Side-chain changes in a minibinder against a CaMKII association-domain protein

The target is a calcium/calmodulin-dependent protein kinase II (CaMKII) association-domain protein from Neoptera: MSSSIISIPSTSQKYGGSFTGGSTPPLSPATFSPTTPKSATGFGSPSGSKTGLSLSAVLLQGAQARKQEVIKMTEQLIEAINMGDFEAYTKICDPHLTAFEPEALGNLVEGMDFHKFYFDNVVGKNCKAVNTTILNPNVHLLGDDAACIAYVRLTQYMDKQGVAHSSQCEETRVWHKRDNKWQNVHFHRSTNSPSYTFAPTAHK

The starting design is a 65-residue minibinder: MNLSRSYMKIILAHLSEVLREHDDDPDVRAYAAEIERQIDGMTNAELEAKLRIVFDLYNEWLAQQ

Backbone model:
Amino acid sequence: MSSSIISIPSTSQKYGGSFTGGSTPPLSPATFSPTTPKSATGFGSPSGSKTGLSLSAVLLQGAQARKQEVIKMTEQLIEAINMGDFEAYTKICDPHLTAFEPEALGNLVEGMDFHKFYFDNVVGKNCKAVNTTILNPNVHLLGDDAACIAYVRLTQYMDKQGVAHSSQCEETRVWHKRDNKWQNVHFHRSTNSPSYTFAPTAHK
Amino acid sequence: MNLSRSYMKIILAHLSEVLREHDDDPDVRAYAAEIERQIDGMTNAELEAKLRIVFDLYNEWLAQQ
């Protein structure tokens, strides 16, 4: 038995720092939408316009609409997970989706096979009284056809005794719009919560 | 089961780690620990067989949470 000294880890380490008290959580996702940055363009409004909308205002409205599209797609993806609906999941995800998540033990997984195992074997057995909420979503638009969204995902469920539980994970998802359709191309899921391991849909 | 050898090893390792750390039954914890030690030496047929067993143990544990 050897407990020799660690040289420095450049390989995967288990994440070990765990804590997080039960502070008062945010009340709802809509309450905490971050303010958007001020307009980045310096264009002056045409002085003869009768619409009253500047070019900057029109562009900002378009950007906000695309951000809302990404939030909605993220909600649809999470709903597919909650319902154990692998067919819907594959329609929303890129076929070569890559992911880091706790189940992968620090390995980057690619494609649908890894996720299909969990949909076939775990999610289908425990799909009652599950609710998932996206907290504090933040969307970074990367040009016109890509976005990165980050949020806290809170899953609420009832155990066999009727006791309510919640579990939390953090997600970053990269979306790409192709053929006028947003697809999830990558995600990173992490957790710092001891309750993560027994949430009915926490594996996705 | 339509999983690559690599993905079978990853899933088996993860489920076994959870059981070793959290299952109330010391016999299950010991079994899971042995699986973790043996994964790299298993054939693909052994991986599939062990994954079915460990998955059943994991689902039993999960249902008790």

The target site combines helical residues, including E103, A104, D113, F114, F117, Y118 and V122, with loop residues such as L105 and N107 to E110. All structures and effects on binding described here are computed, not measured. Each variant is made from and compared with the template, the best design so far.

1. Claim: the H14Q variant binds better than the template. Agree or disagree? Prediction: Disagree; it is expected to bind far worse. H14, in the binder's first helix, rests against target E103 and L105. With glutamine no reliable complex emerges, suggesting that a flexible amide cannot replace the flat ring.

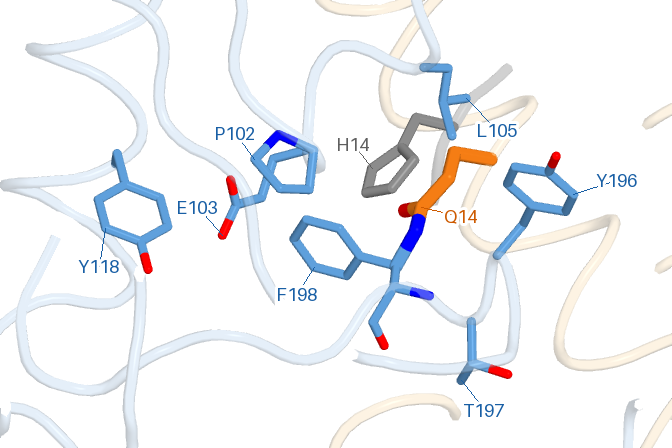
H14Q near target E103, L105 and Y118, with the old side chain gray, the new one orange and target residues blue. Only one of the repeated predictions is pictured each time, with dashes for its possible hydrogen bonds; the text counts only contacts that most of the models share.

2. After S6R and A13I, does the binder attach better? Prediction: Yes, modelled attachment improves, and both changes enter the template. The pose shifts, and in the first helix R6 hydrogen-bonds to the backbone of target L108, where serine had no lasting contact. I13 packs against target L105, which alanine only grazed. Either longer side chain could account for the gain.

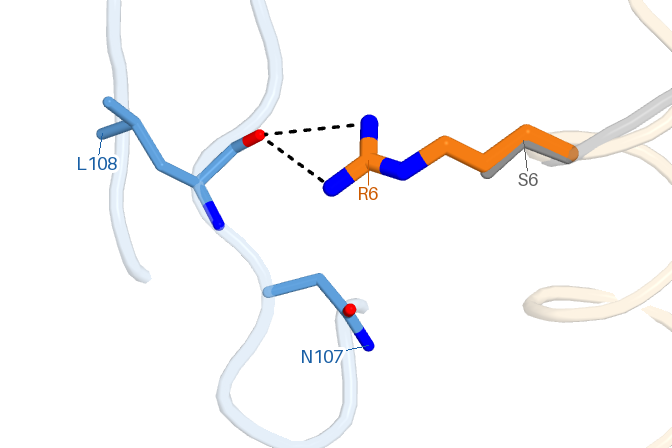
S6R by target N107 and L108, with the old binder laid onto the new pose.

3. Does R6M impair binding? Prediction: Yes, computed binding is impaired. Methionine's side chain cannot donate arginine's hydrogen bond to the target L108 backbone, and it finds no steady partner as the binder shifts. Length alone seems insufficient here.

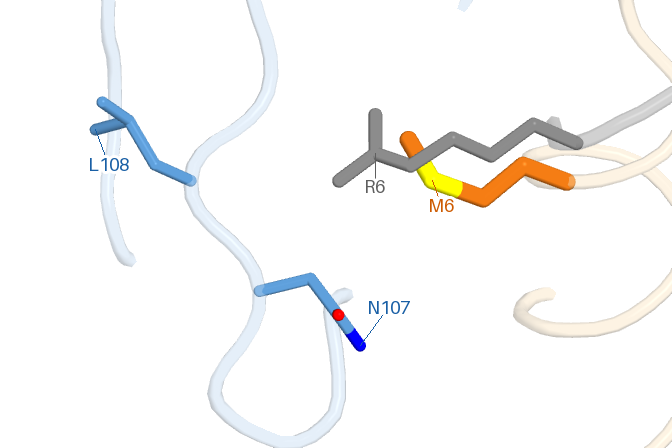
R6M beside target N107 and L108.

4. Do I10S, V18S and L51F weaken the interaction? Prediction: Yes, it is expected to weaken greatly. Binder I10 nestles against target A104, N107 and F114, third-helix L51 meets target F117, and binder V18 has no regular partner. The variant cannot be placed confidently. Losing nonpolar bulk at position 10 is a plausible cause, but no change is isolated.

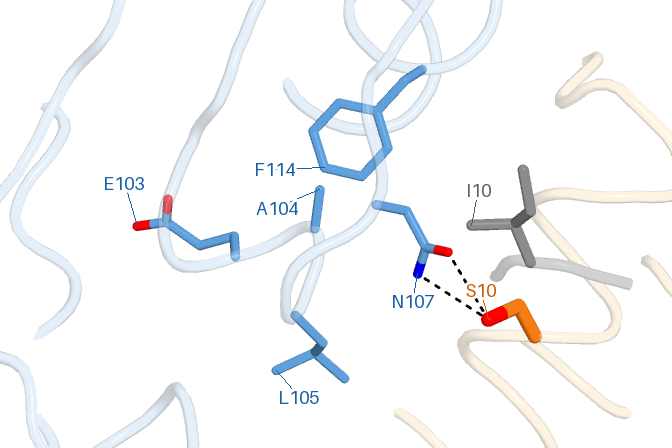
I10S among target A104, N107 and F114.

5. Claim: the variant with L3W and L62V is a better binder. Agree or disagree? Prediction: Disagree; its modelled binding is far worse. L3, in the binder's opening loop, lies against target D113 and F117, while third-helix L62 brushes target V122. No dependable pose remains. Tryptophan may be too bulky, though valine could contribute.

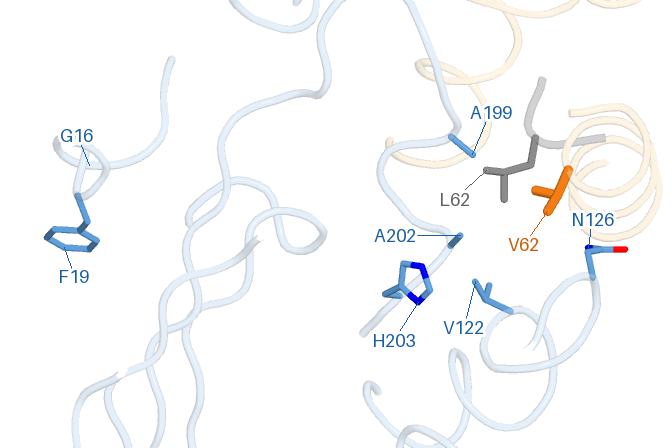
L62V with target V122, N126 and H203.

6. With Y7D and Y31F, does the binder attach better than before? Prediction: No, it is expected to attach less well. First-helix Y7 contacts target V109 and F114 and hydrogen-bonds to the E110 backbone. The shorter aspartate retains only F114, in an altered pose. That probably explains the loss, since neither residue at second-helix position 31 steadily engages the target.

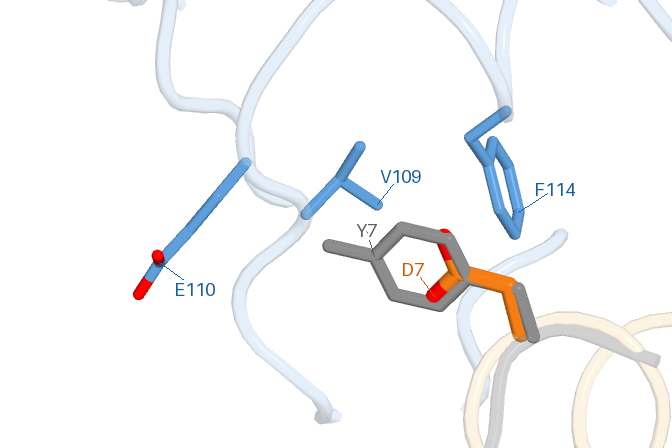
Y7D beside target V109, E110 and F114.

7. Do M1G and N2G impair binding? Prediction: Yes, computed binding is severely impaired. At the binder's tip, position 1 loses a faint contact with target F117, position 2 still skims target D113, and the pose moves. These small contact differences do not explain so large a drop.

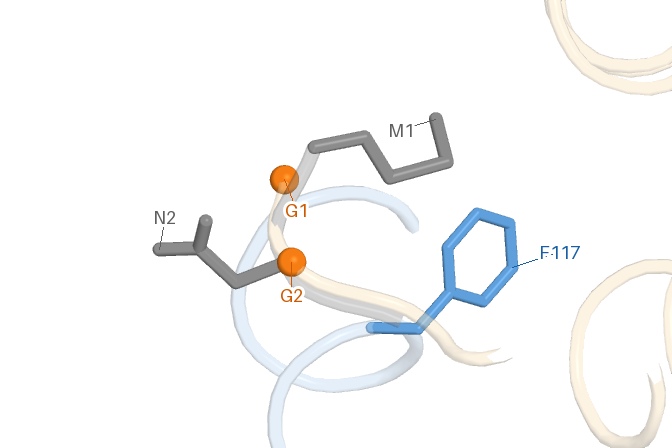
N2G and M1G with target F117.

8. Do I13A, L15Q and E17M weaken the interaction? Prediction: No, the modelled interaction tightens, and all three first-helix changes are kept. Packing against target L105 passes from position 13 to M17, whose nonpolar chain plausibly suits leucine better than glutamate did. Q15 lightly touches target F117, as L15 did, and also Y118. As the binder resettles, its Y7 meets target D113 and its N59 hydrogen-bonds to target N126. No single change can be credited.

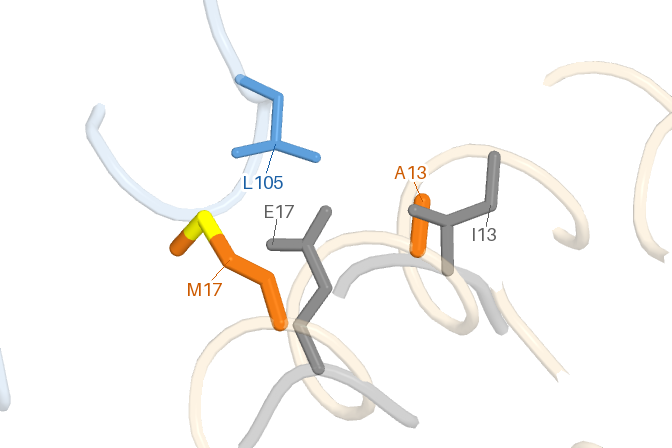
E17M and I13A around target L105.

9. Claim: the Q15F variant binds better than the template. Agree or disagree? Prediction: Disagree; computed binding is about equal, so Q15 stays. Phenylalanine turns glancing contacts with target F117 and Y118 into packing. In the shifted pose, binder H14 packs against and hydrogen-bonds to Y118, but binder N59 loses its bond to target N126. Gains and losses may cancel.

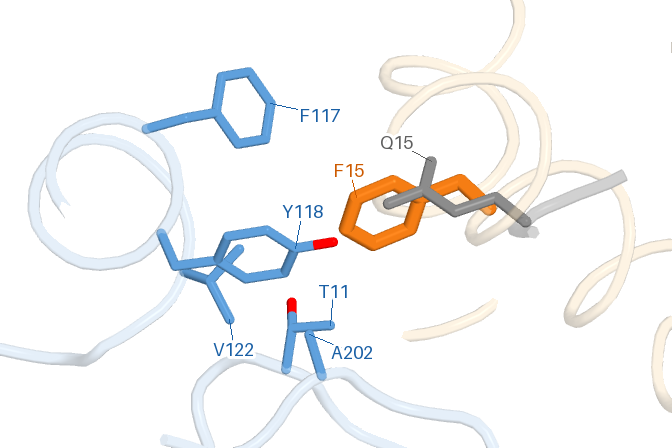
Q15F near target F117, Y118 and V122.

10. After I10W, does the binder attach better? Prediction: No, it is expected to attach far less well. Isoleucine fits against target A104, N107 and F114, whereas tryptophan yields no convincing complex. The space is probably too tight for its double ring.

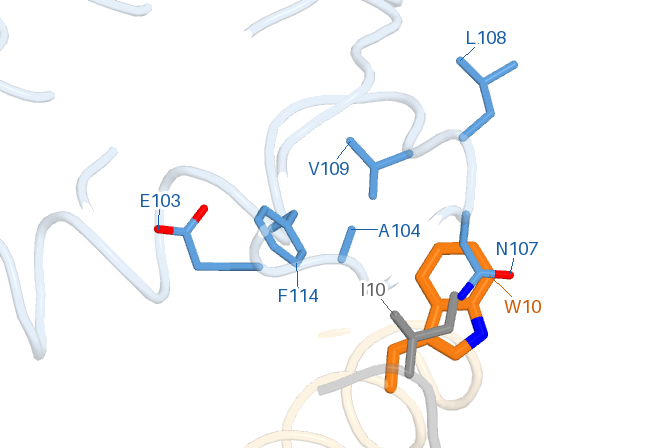
I10W among target A104, N107, V109 and F114.

11. Do N2S and Y7W impair binding? Prediction: Yes, modelled binding falls sharply. Binder position 2 still grazes target D113. W7 keeps target V109 and F114 and adds A104, N107 and L108, but gives up D113 and the E110 backbone bond. The binder shifts: its R6 bonds to target N107 instead of L108, its I10 leaves F114, and its M17 leaves L105. The larger ring may gain contacts at its neighbours' expense.

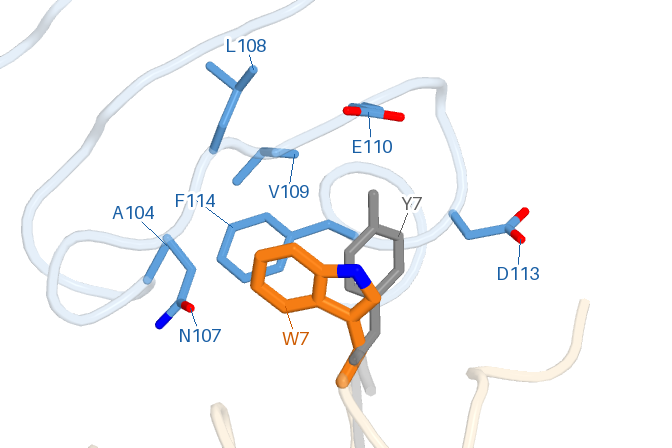
Y7W with target N107, L108, V109, E110 and F114.

12. Do L3S, Y7F and I10L weaken the interaction? Prediction: Yes, the computed interaction is much weaker. Serine removes bulk that met target D113 and F117, phenylalanine lacks tyrosine's hydroxyl for bonding to target E110, and leucine alters the shape facing target A104, N107 and F114. With no trustworthy pose, any of these could be responsible.

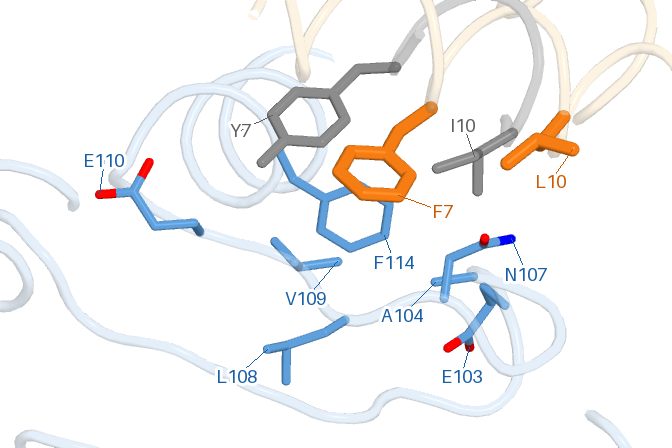
Y7F and I10L near target A104, N107, E110 and F114.

13. Claim: the Y7R variant is a better binder. Agree or disagree? Prediction: Disagree; it is expected to bind far worse. Tyrosine lies against target V109, D113 and F114 while bonding to the E110 backbone. Arginine can also donate hydrogen bonds, yet gives no reliable placement, suggesting that the uncharged ring matters.

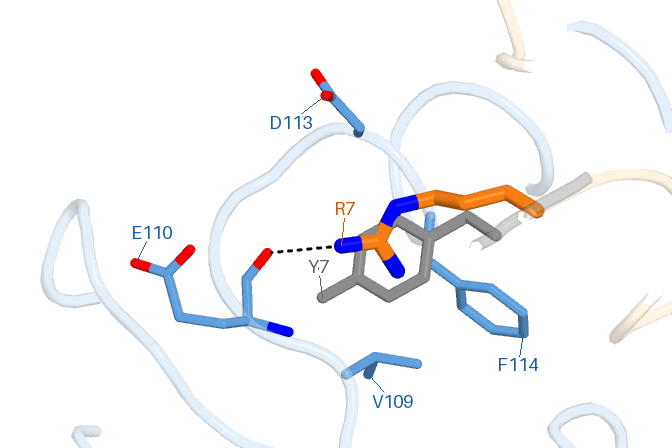
Y7R beside target V109, E110, D113 and F114.

14. With Y58R, does the binder attach better than before? Prediction: Yes, modelled attachment improves, and R58 joins the template. This third-helix position trades packing and a hydrogen bond with target H203 for packing against target V122, perhaps through arginine's hydrocarbon stem. The pose adjusts: binder M1 settles onto target F117, while binder Y7 and F55 lose target D113 and N121, respectively. The benefit may lie in the overall seating.

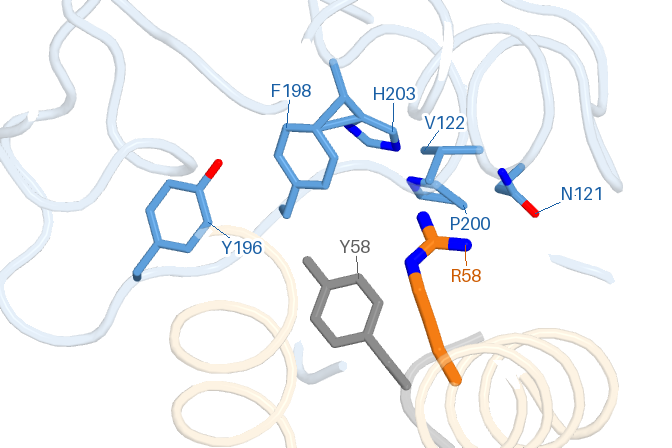
Y58R with target N121, V122, P200 and H203.

15. Does I11F impair binding? Prediction: Yes, computed binding is greatly impaired. Both first-helix side chains contact target F114, F117 and Y118. Binder M17 loses target L105, while binder Y7, V18 and L51 gain target D113, F198 and F117, respectively. These contacts do not readily explain the drop; the ring may crowd the aromatic cluster.

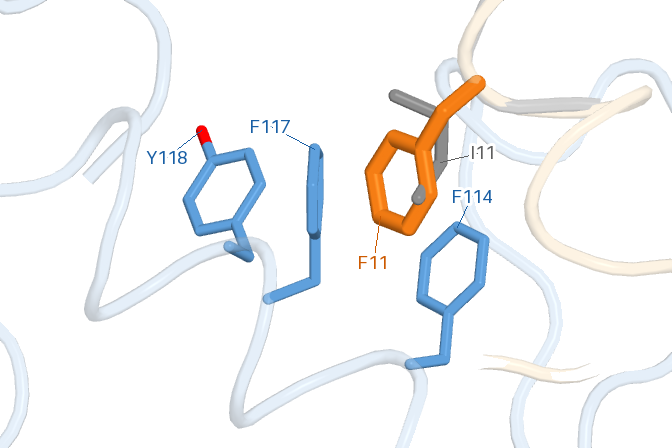
I11F against target F114, F117 and Y118.

16. Do I11Q and V18I weaken the interaction? Prediction: Yes, it is expected to weaken drastically. No credible pose is found. Binder V18 has no lasting target contact, so the likelier cause is a polar amide replacing I11 against target F114, F117 and Y118.

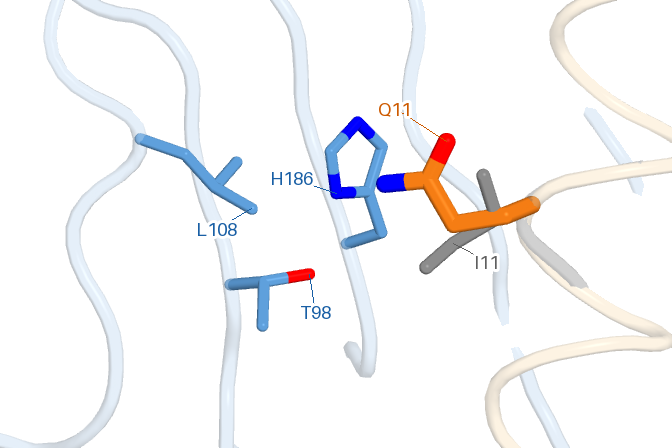
I11Q with target T98, L108 and H186, the old binder laid onto the new pose.

17. Claim: the variant with Y7D, H22N and R58F binds better than the template. Agree or disagree? Prediction: Disagree; its modelled binding is worse. D7 again keeps target F114 but loses V109 and the E110 bond. First-helix position 22 swaps a slight contact with target T197 for one with Y196, and F58 meets target H203 instead of V122. Binder N59 gains a bond to the target N121 backbone, while binder L62 leaves target P200. The changes' separate effects are unresolved.

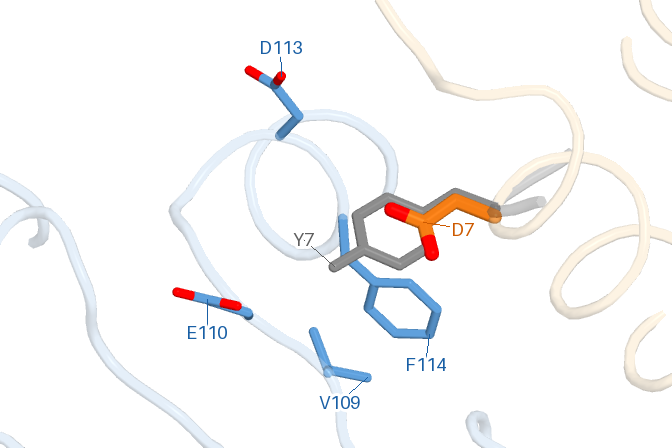
Y7D near target V109, E110, D113 and F114.

The best design is variant 14, which carries S6R, L15Q, E17M and Y58R and is predicted to bind far better than the start, with a confidently modelled interface: MNLSRRYMKIILAHQSMVLREHDDDPDVRAYAAEIERQIDGMTNAELEAKLRIVFDLRNEWLAQQ

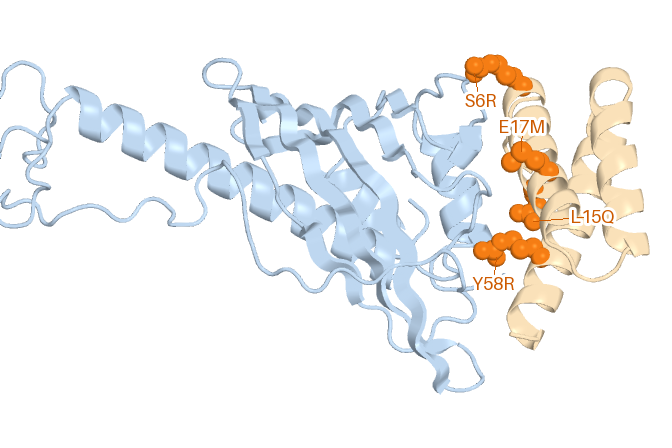
The whole final complex, with the target pale blue, the binder pale orange and side chains that differ from the start as orange spheres.

The predictions favor a first helix with closely fitted side chains: tyrosine at 7 for target V109, F114 and the E110 backbone, isoleucines at 10 and 11 around target F114, and histidine at 14 against target E103 and L105. They also favor arginine at 6 to reach the target L108 backbone and, less certainly, a sizeable nonpolar residue at 13 or 17 for target L105. Binder M1, L3 and F55 cover target F117 with hydrophobic groups, and arginine is preferred to tyrosine at 58, beside target V122.

The predictions argue against aromatic rings at binder positions 10 and 11, glutamine at 14, methionine at 6 and charge at 7. Combined changes also cast doubt on other rings at 7, polar residues at 10 or 11, replacing L3, and glycines at 1 and 2. Extra contacts alone do not ensure better predicted binding.